# Reading a minibinder's interface with a PIN domain, mutation by mutation

Our target was a bacterial PIN domain-containing protein.

Target sequence: MSYIVNKIFIDTNILVYALDNRDNDKMNKARNILRKVIYENKPVISTQVINEFYVAATKKLNIDKTLIKTIVHNFKNMEIITSDLQLTENAINISIESQISFWDSLIIAAAEKANCKLIIYEDLNSGQKYQEISLINPFQQEI

Starting minibinder: MKKKLKKKYKKIDKELDKKLEKVAKEAKAKGFSDTDIYALIFAVIMRFLFVQVKKAYKEVKKQ

None of these binders was made or tested, so every structure and binding effect here is a prediction.

## D36N

We began on the binder's second helix with D36N. The aspartate hydrogen-bonded to the backbone of target D64 and rested against target L67.

The mutation was predicted to strengthen binding, and this candidate became the incumbent, the design to build on and to beat. Asparagine kept both contacts, so the benefit may have come from removing a negative charge near the acidic D64.

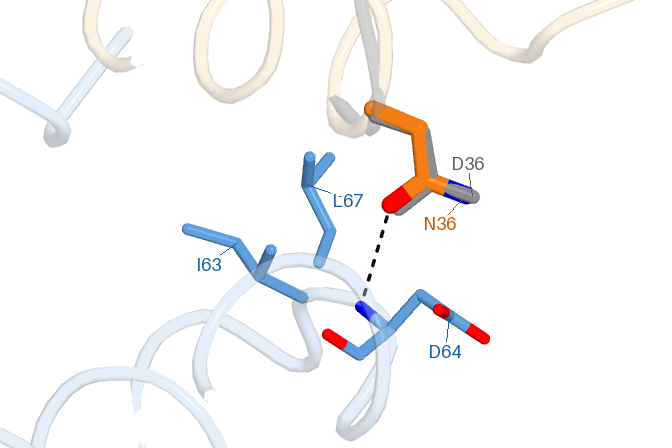
D36N beside target I63, D64 and L67, with the old side chain gray, the new one orange and target residues blue. The close-ups each come from a single predicted structure, whose polar contacts are dashed; the discussion ignores those that don't recur across predictions.

## L16N and F42Y

Next came L16N with F42Y. Binder L16 only grazed target R35, whereas F42 sat among target A18, L19, R31, L34 and I71.

This candidate was predicted to bind far more weakly and was dropped. N16 had no stable contact, and Y42 lost R31. A hydroxyl probably suited that largely hydrophobic pocket poorly, although asparagine could also have unsettled the first helix.

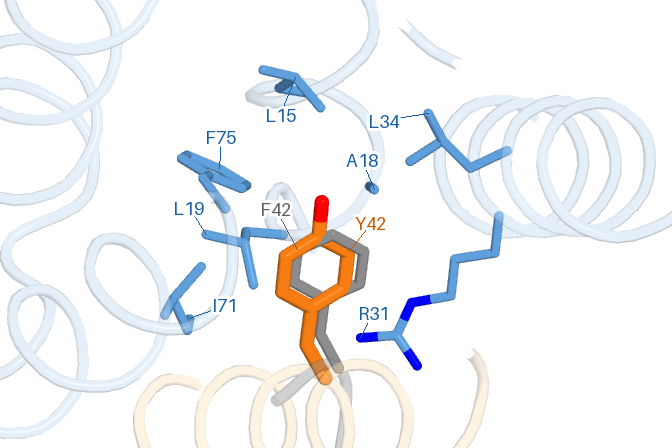
F42Y among target A18, L19, R31, L34 and I71.

## I41S

I41S replaced a second-helix isoleucine that just brushed target R31.

The smaller residue was predicted to stabilize the complex, and it joined N36 in the incumbent. Serine formed a hydrogen bond to R31, so the likely gain was a polar partner for the arginine in place of a marginal greasy contact.

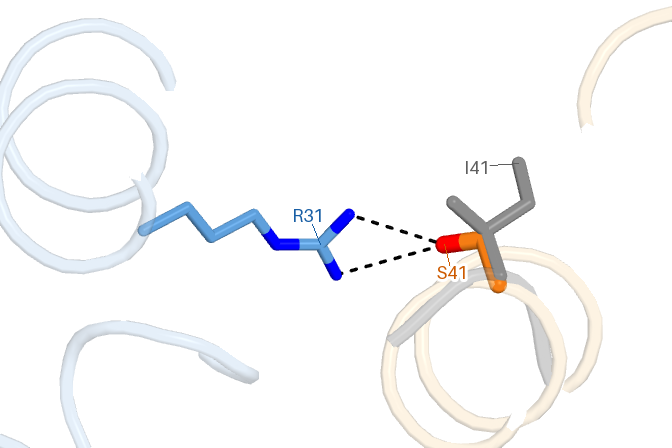
I41S next to target R31.

## A39G and L40Q

Two neighbors changed together in A39G and L40Q. Binder A39 lay against target I63 and L67, and L40 also met L67.

Binding was predicted to weaken sharply, so the incumbent stayed. Glutamine still reached L67, but glycine made only glancing contacts, and packing shifted elsewhere along the helix. Glycine's missing methyl group and extra flexibility were plausible causes, though it was never tried alone.

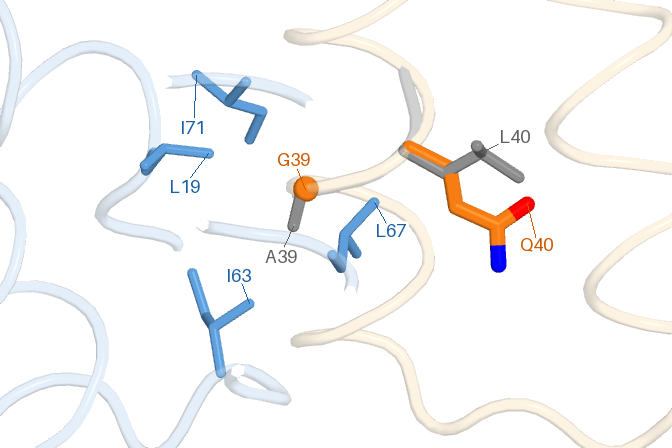
A39G and L40Q with target L19, I63, L67 and I71.

## Y9T and Y38D

Now consider two binder tyrosines, changed by Y9T and Y38D. On the first helix, Y9 leaned on target Y39 and hydrogen-bonded to its backbone. On the second, Y38 covered target N21 and M27, while its own backbone bonded to target R31.

The pair was predicted to destabilize the complex and was discarded. T9 still touched Y39 but lost the hydrogen bond. D38 kept the R31 bond and traded the ring's packing for a hydrogen bond to N21. New polar contacts apparently could not replace two aromatic rings.

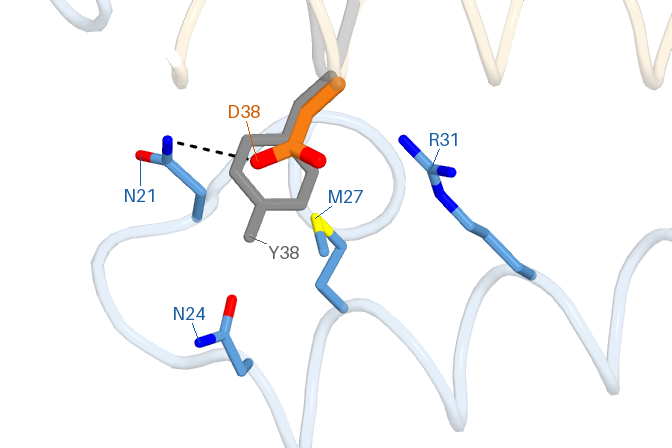
Y38D near target N21, N24, M27 and R31.

## Y9H and D13S

Y9H and D13S altered two binder residues that both touched and hydrogen-bonded to target Y39. D13 also formed a salt bridge with target R35.

The resulting candidate was predicted to bind more weakly, leaving the incumbent in place. H9 still met Y39, now bonding through its own backbone, and S13 kept a hydrogen bond there. The salt bridge disappeared, which may explain part of the loss.

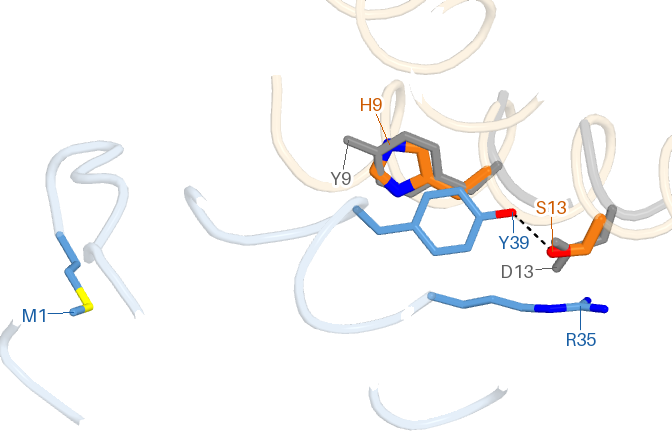
D13S and Y9H with target M1, R35 and Y39.

## L40F

L40F put an aromatic ring where the binder's leucine rested on target L67.

Predicted binding was essentially unchanged, and leucine stayed. Phenylalanine touched the same single residue, suggesting that its extra bulk had little to do.

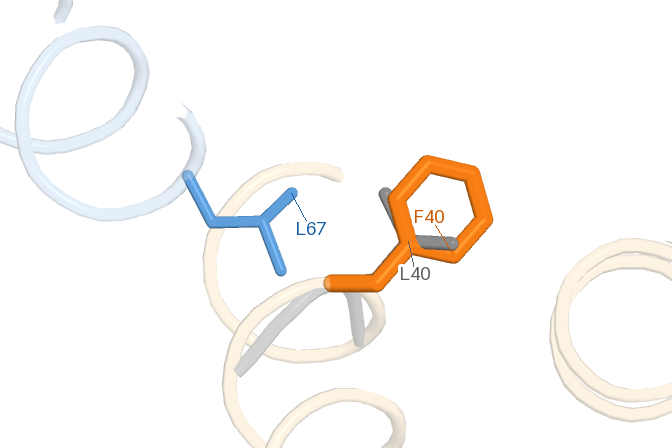
L40F beside target L67.

## Q52M

Q52M changed a second-helix glutamine that had no lasting contact with the target.

The complex was predicted to be about as stable as before, and the mutation was not kept. Methionine found no partner either, as we might expect outside the interface.

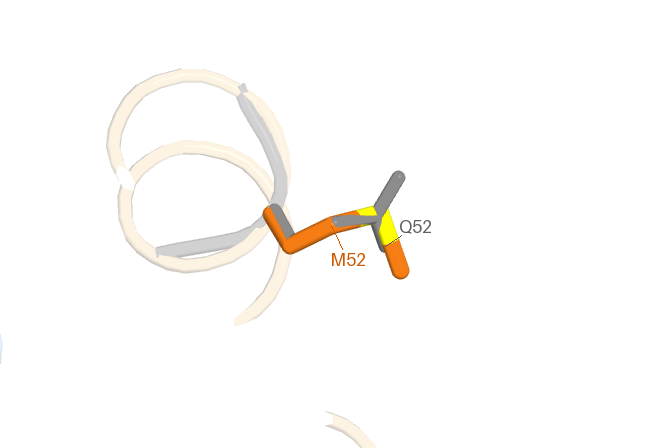
Q52M, with no target residue close enough to be drawn.

## S41Y and M46V

The next candidate combined S41Y and M46V. Binder S41 held the hydrogen bond to target R31, and M46 reached target I38.

Together they were predicted to weaken binding greatly, and neither was retained. Y41 merely skimmed R31, V46 left I38 and only grazed target N74, and binder F42 lost its R31 contact. Tyrosine may have been too large and valine too short, but we could not separate their effects.

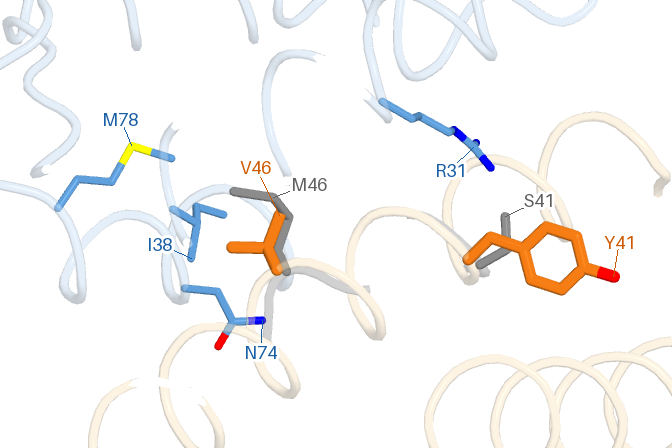
M46V and S41Y with target R31, I38, N74 and M78.

## Y9F and L40P

Y9F removed the hydroxyl from the binder tyrosine bonded to target Y39's backbone, while L40P replaced the leucine against target L67.

This combination was predicted to bind more weakly and was set aside. Both new residues kept their packing partners, but F9 lacked the hydrogen bond, and binder N36 lost target D64 and L67. Proline may have distorted the helix a turn away from N36, and contacts gained elsewhere apparently did not compensate.

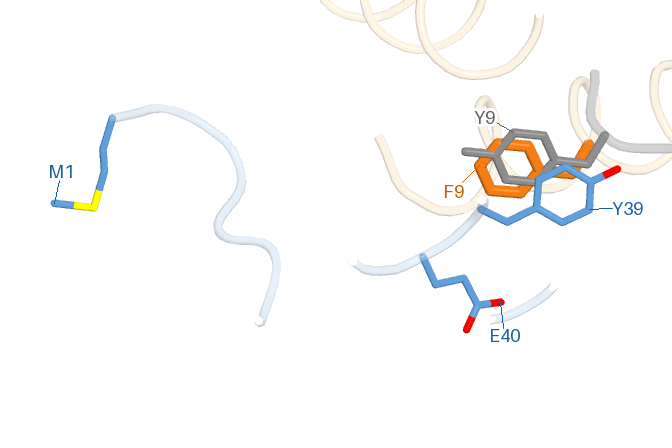
Y9F near target M1, Y39 and E40.

## L49Y

What about L49Y? This second-helix leucine nestled among target R35, I38 and Y39.

Tyrosine was predicted to destabilize the complex, so leucine remained. The ring kept all three neighbors, while binder D13 lost its packing against Y39. The contacts explained little beyond that; perhaps a larger, more polar side chain fitted less comfortably.

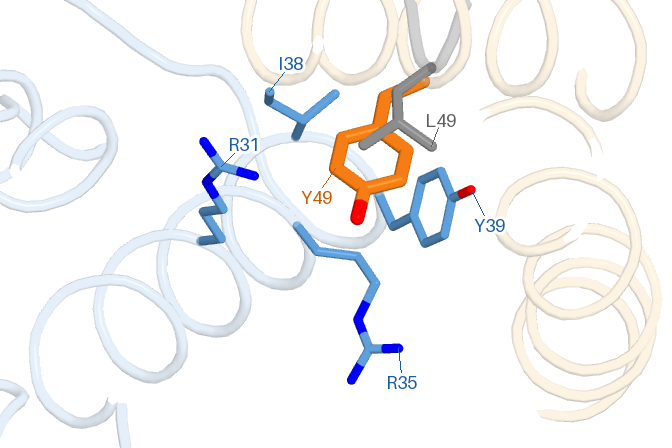
L49Y among target R31, R35, I38 and Y39.

## V53W

One helical turn along, V53W replaced a binder valine that touched target Y39.

The prediction was for much weaker binding, and the incumbent held. Tryptophan still met Y39, but binder I12 no longer did. Although a salt bridge appeared between binder K6 and target E40, the bulky ring probably disrupted the way both helices gathered around Y39.

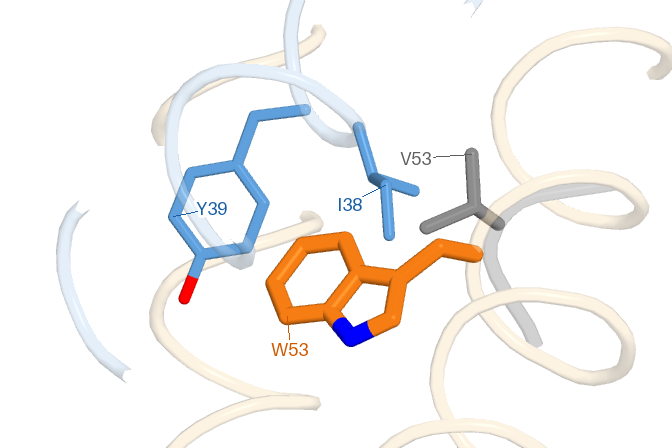
V53W beside target I38 and Y39.

## L40A

With L40A, we returned to the binder leucine lying against target L67.

Shortening it was predicted to make little difference, and the incumbent was unchanged. Alanine scarcely reached L67, and binder M46 lost target I38. Since both alanine and phenylalanine were tolerated, side-chain packing at position 40 seemed to contribute little.

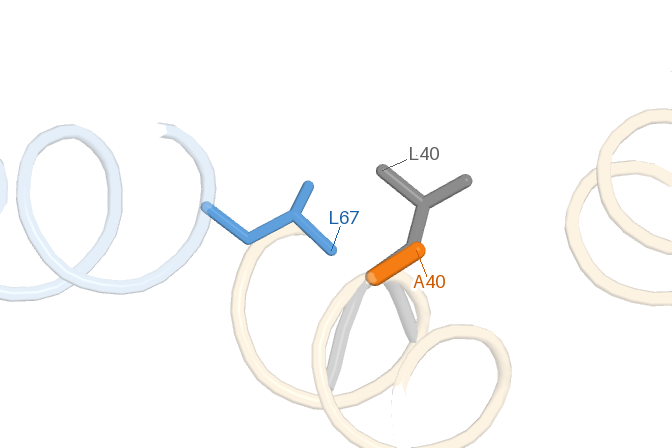
L40A next to target L67.

## I45F and V53T

I45F and V53T came together on the second helix, where I45 contacted target R31 and V53 contacted target Y39.

This candidate was predicted to bind more tightly and became the incumbent. F45 spanned target R31 and R35, T53 touched target I38 as well as Y39, and binder Y38 gained a hydrogen bond to target N24. Aromatic rings can lie favorably against arginines, and threonine, unlike tryptophan, is close to valine in size. Either mutation, or both, could have supplied the gain.

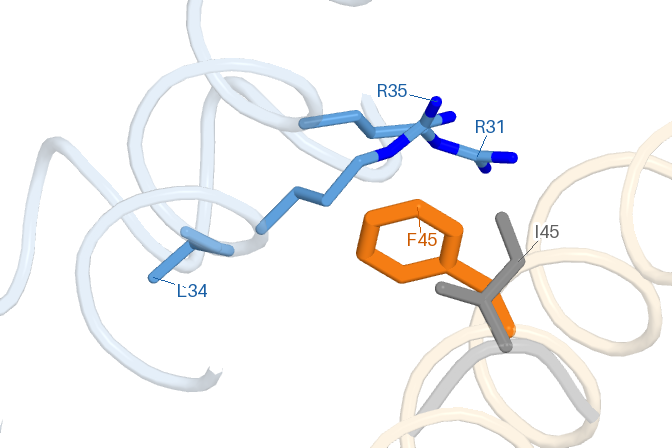
I45F with target R31, L34 and R35.

## Y9R and L49H

Y9R and L49H changed a residue on each binder helix. Y9 touched and hydrogen-bonded to target Y39, and L49 sat against target R35, I38 and Y39.

The mutations were predicted to destabilize the complex severely and were rejected. R9 formed a salt bridge with target E40, and H49 kept R35 and I38. But notice that binder positions 9, 13 and 49 all lost Y39, probably too much for one salt bridge to repay.

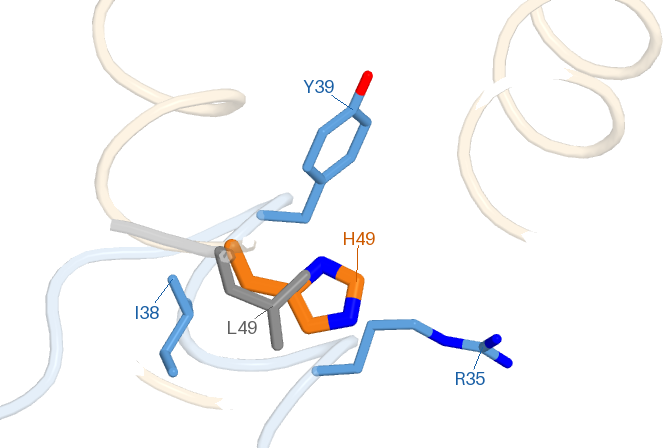
L49H among target R35, I38 and Y39.

## D34E

D34E lengthened an acidic side chain early in the second helix, where it lightly touched target N21.

Binding was predicted to stay about the same, so aspartate was retained. Glutamate made an equally faint contact. Binder Y38 lost its hydrogen bond to target N24, suggesting that this bond mattered little.

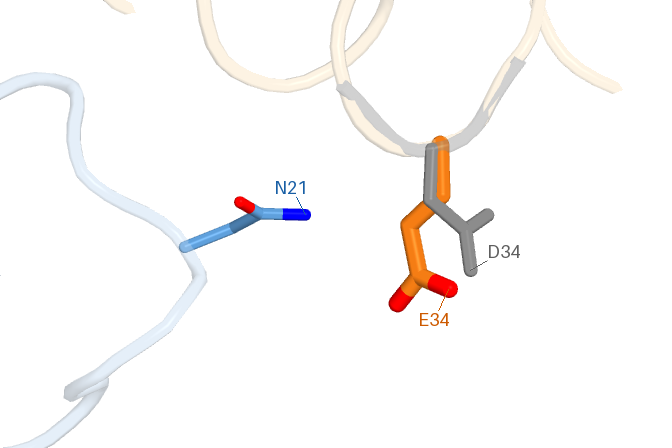
D34E near target N21.

## What this target wants from a binder

The best design carried D36N, I41S, I45F and V53T, and was predicted to bind far more tightly than the start.

Final sequence: MKKKLKKKYKKIDKELDKKLEKVAKEAKAKGFSDTNIYALSFAVFMRFLFVQTKKAYKEVKKQ

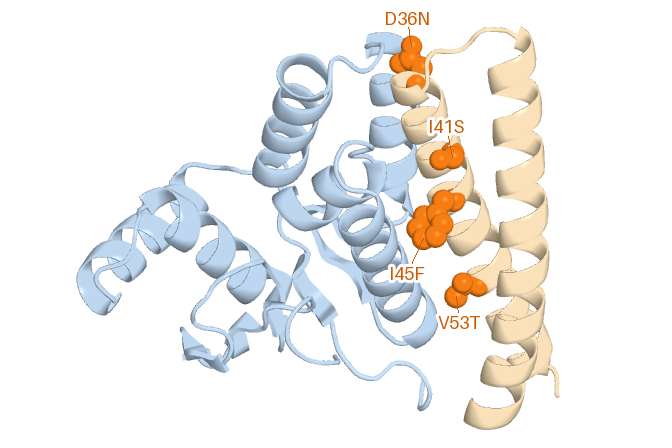
The final complex, with the target pale blue, the binder pale orange and the side chains changed from the start as orange spheres.

The predictions favored a hydrophobic face on the binder's second helix: A39 against target I63 and L67, F42 in the pocket around target L19, and M46 and L49 on target I38. Binder F50 also met I38 but was never varied. Around target Y39, they favored the binder's hydrogen-bonding Y9, an acidic D13 that also reached target R35, and a compact residue at 53. Much of this evidence came from paired mutations.

Single mutations supported a neutral amide at binder position 36, near target D64, and a small hydrogen-bonding residue at 41, facing target R31. An aromatic ring at 45 was favored in company with T53, while positions 34, 40 and 52 tolerated some change.

The predictions argued against larger aromatics at binder positions 49 and 53 and, less directly, against a hydroxyl at 42 or glycine and proline within the second helix. They favored keeping the existing packing, especially around target Y39, over trading it for a new polar contact.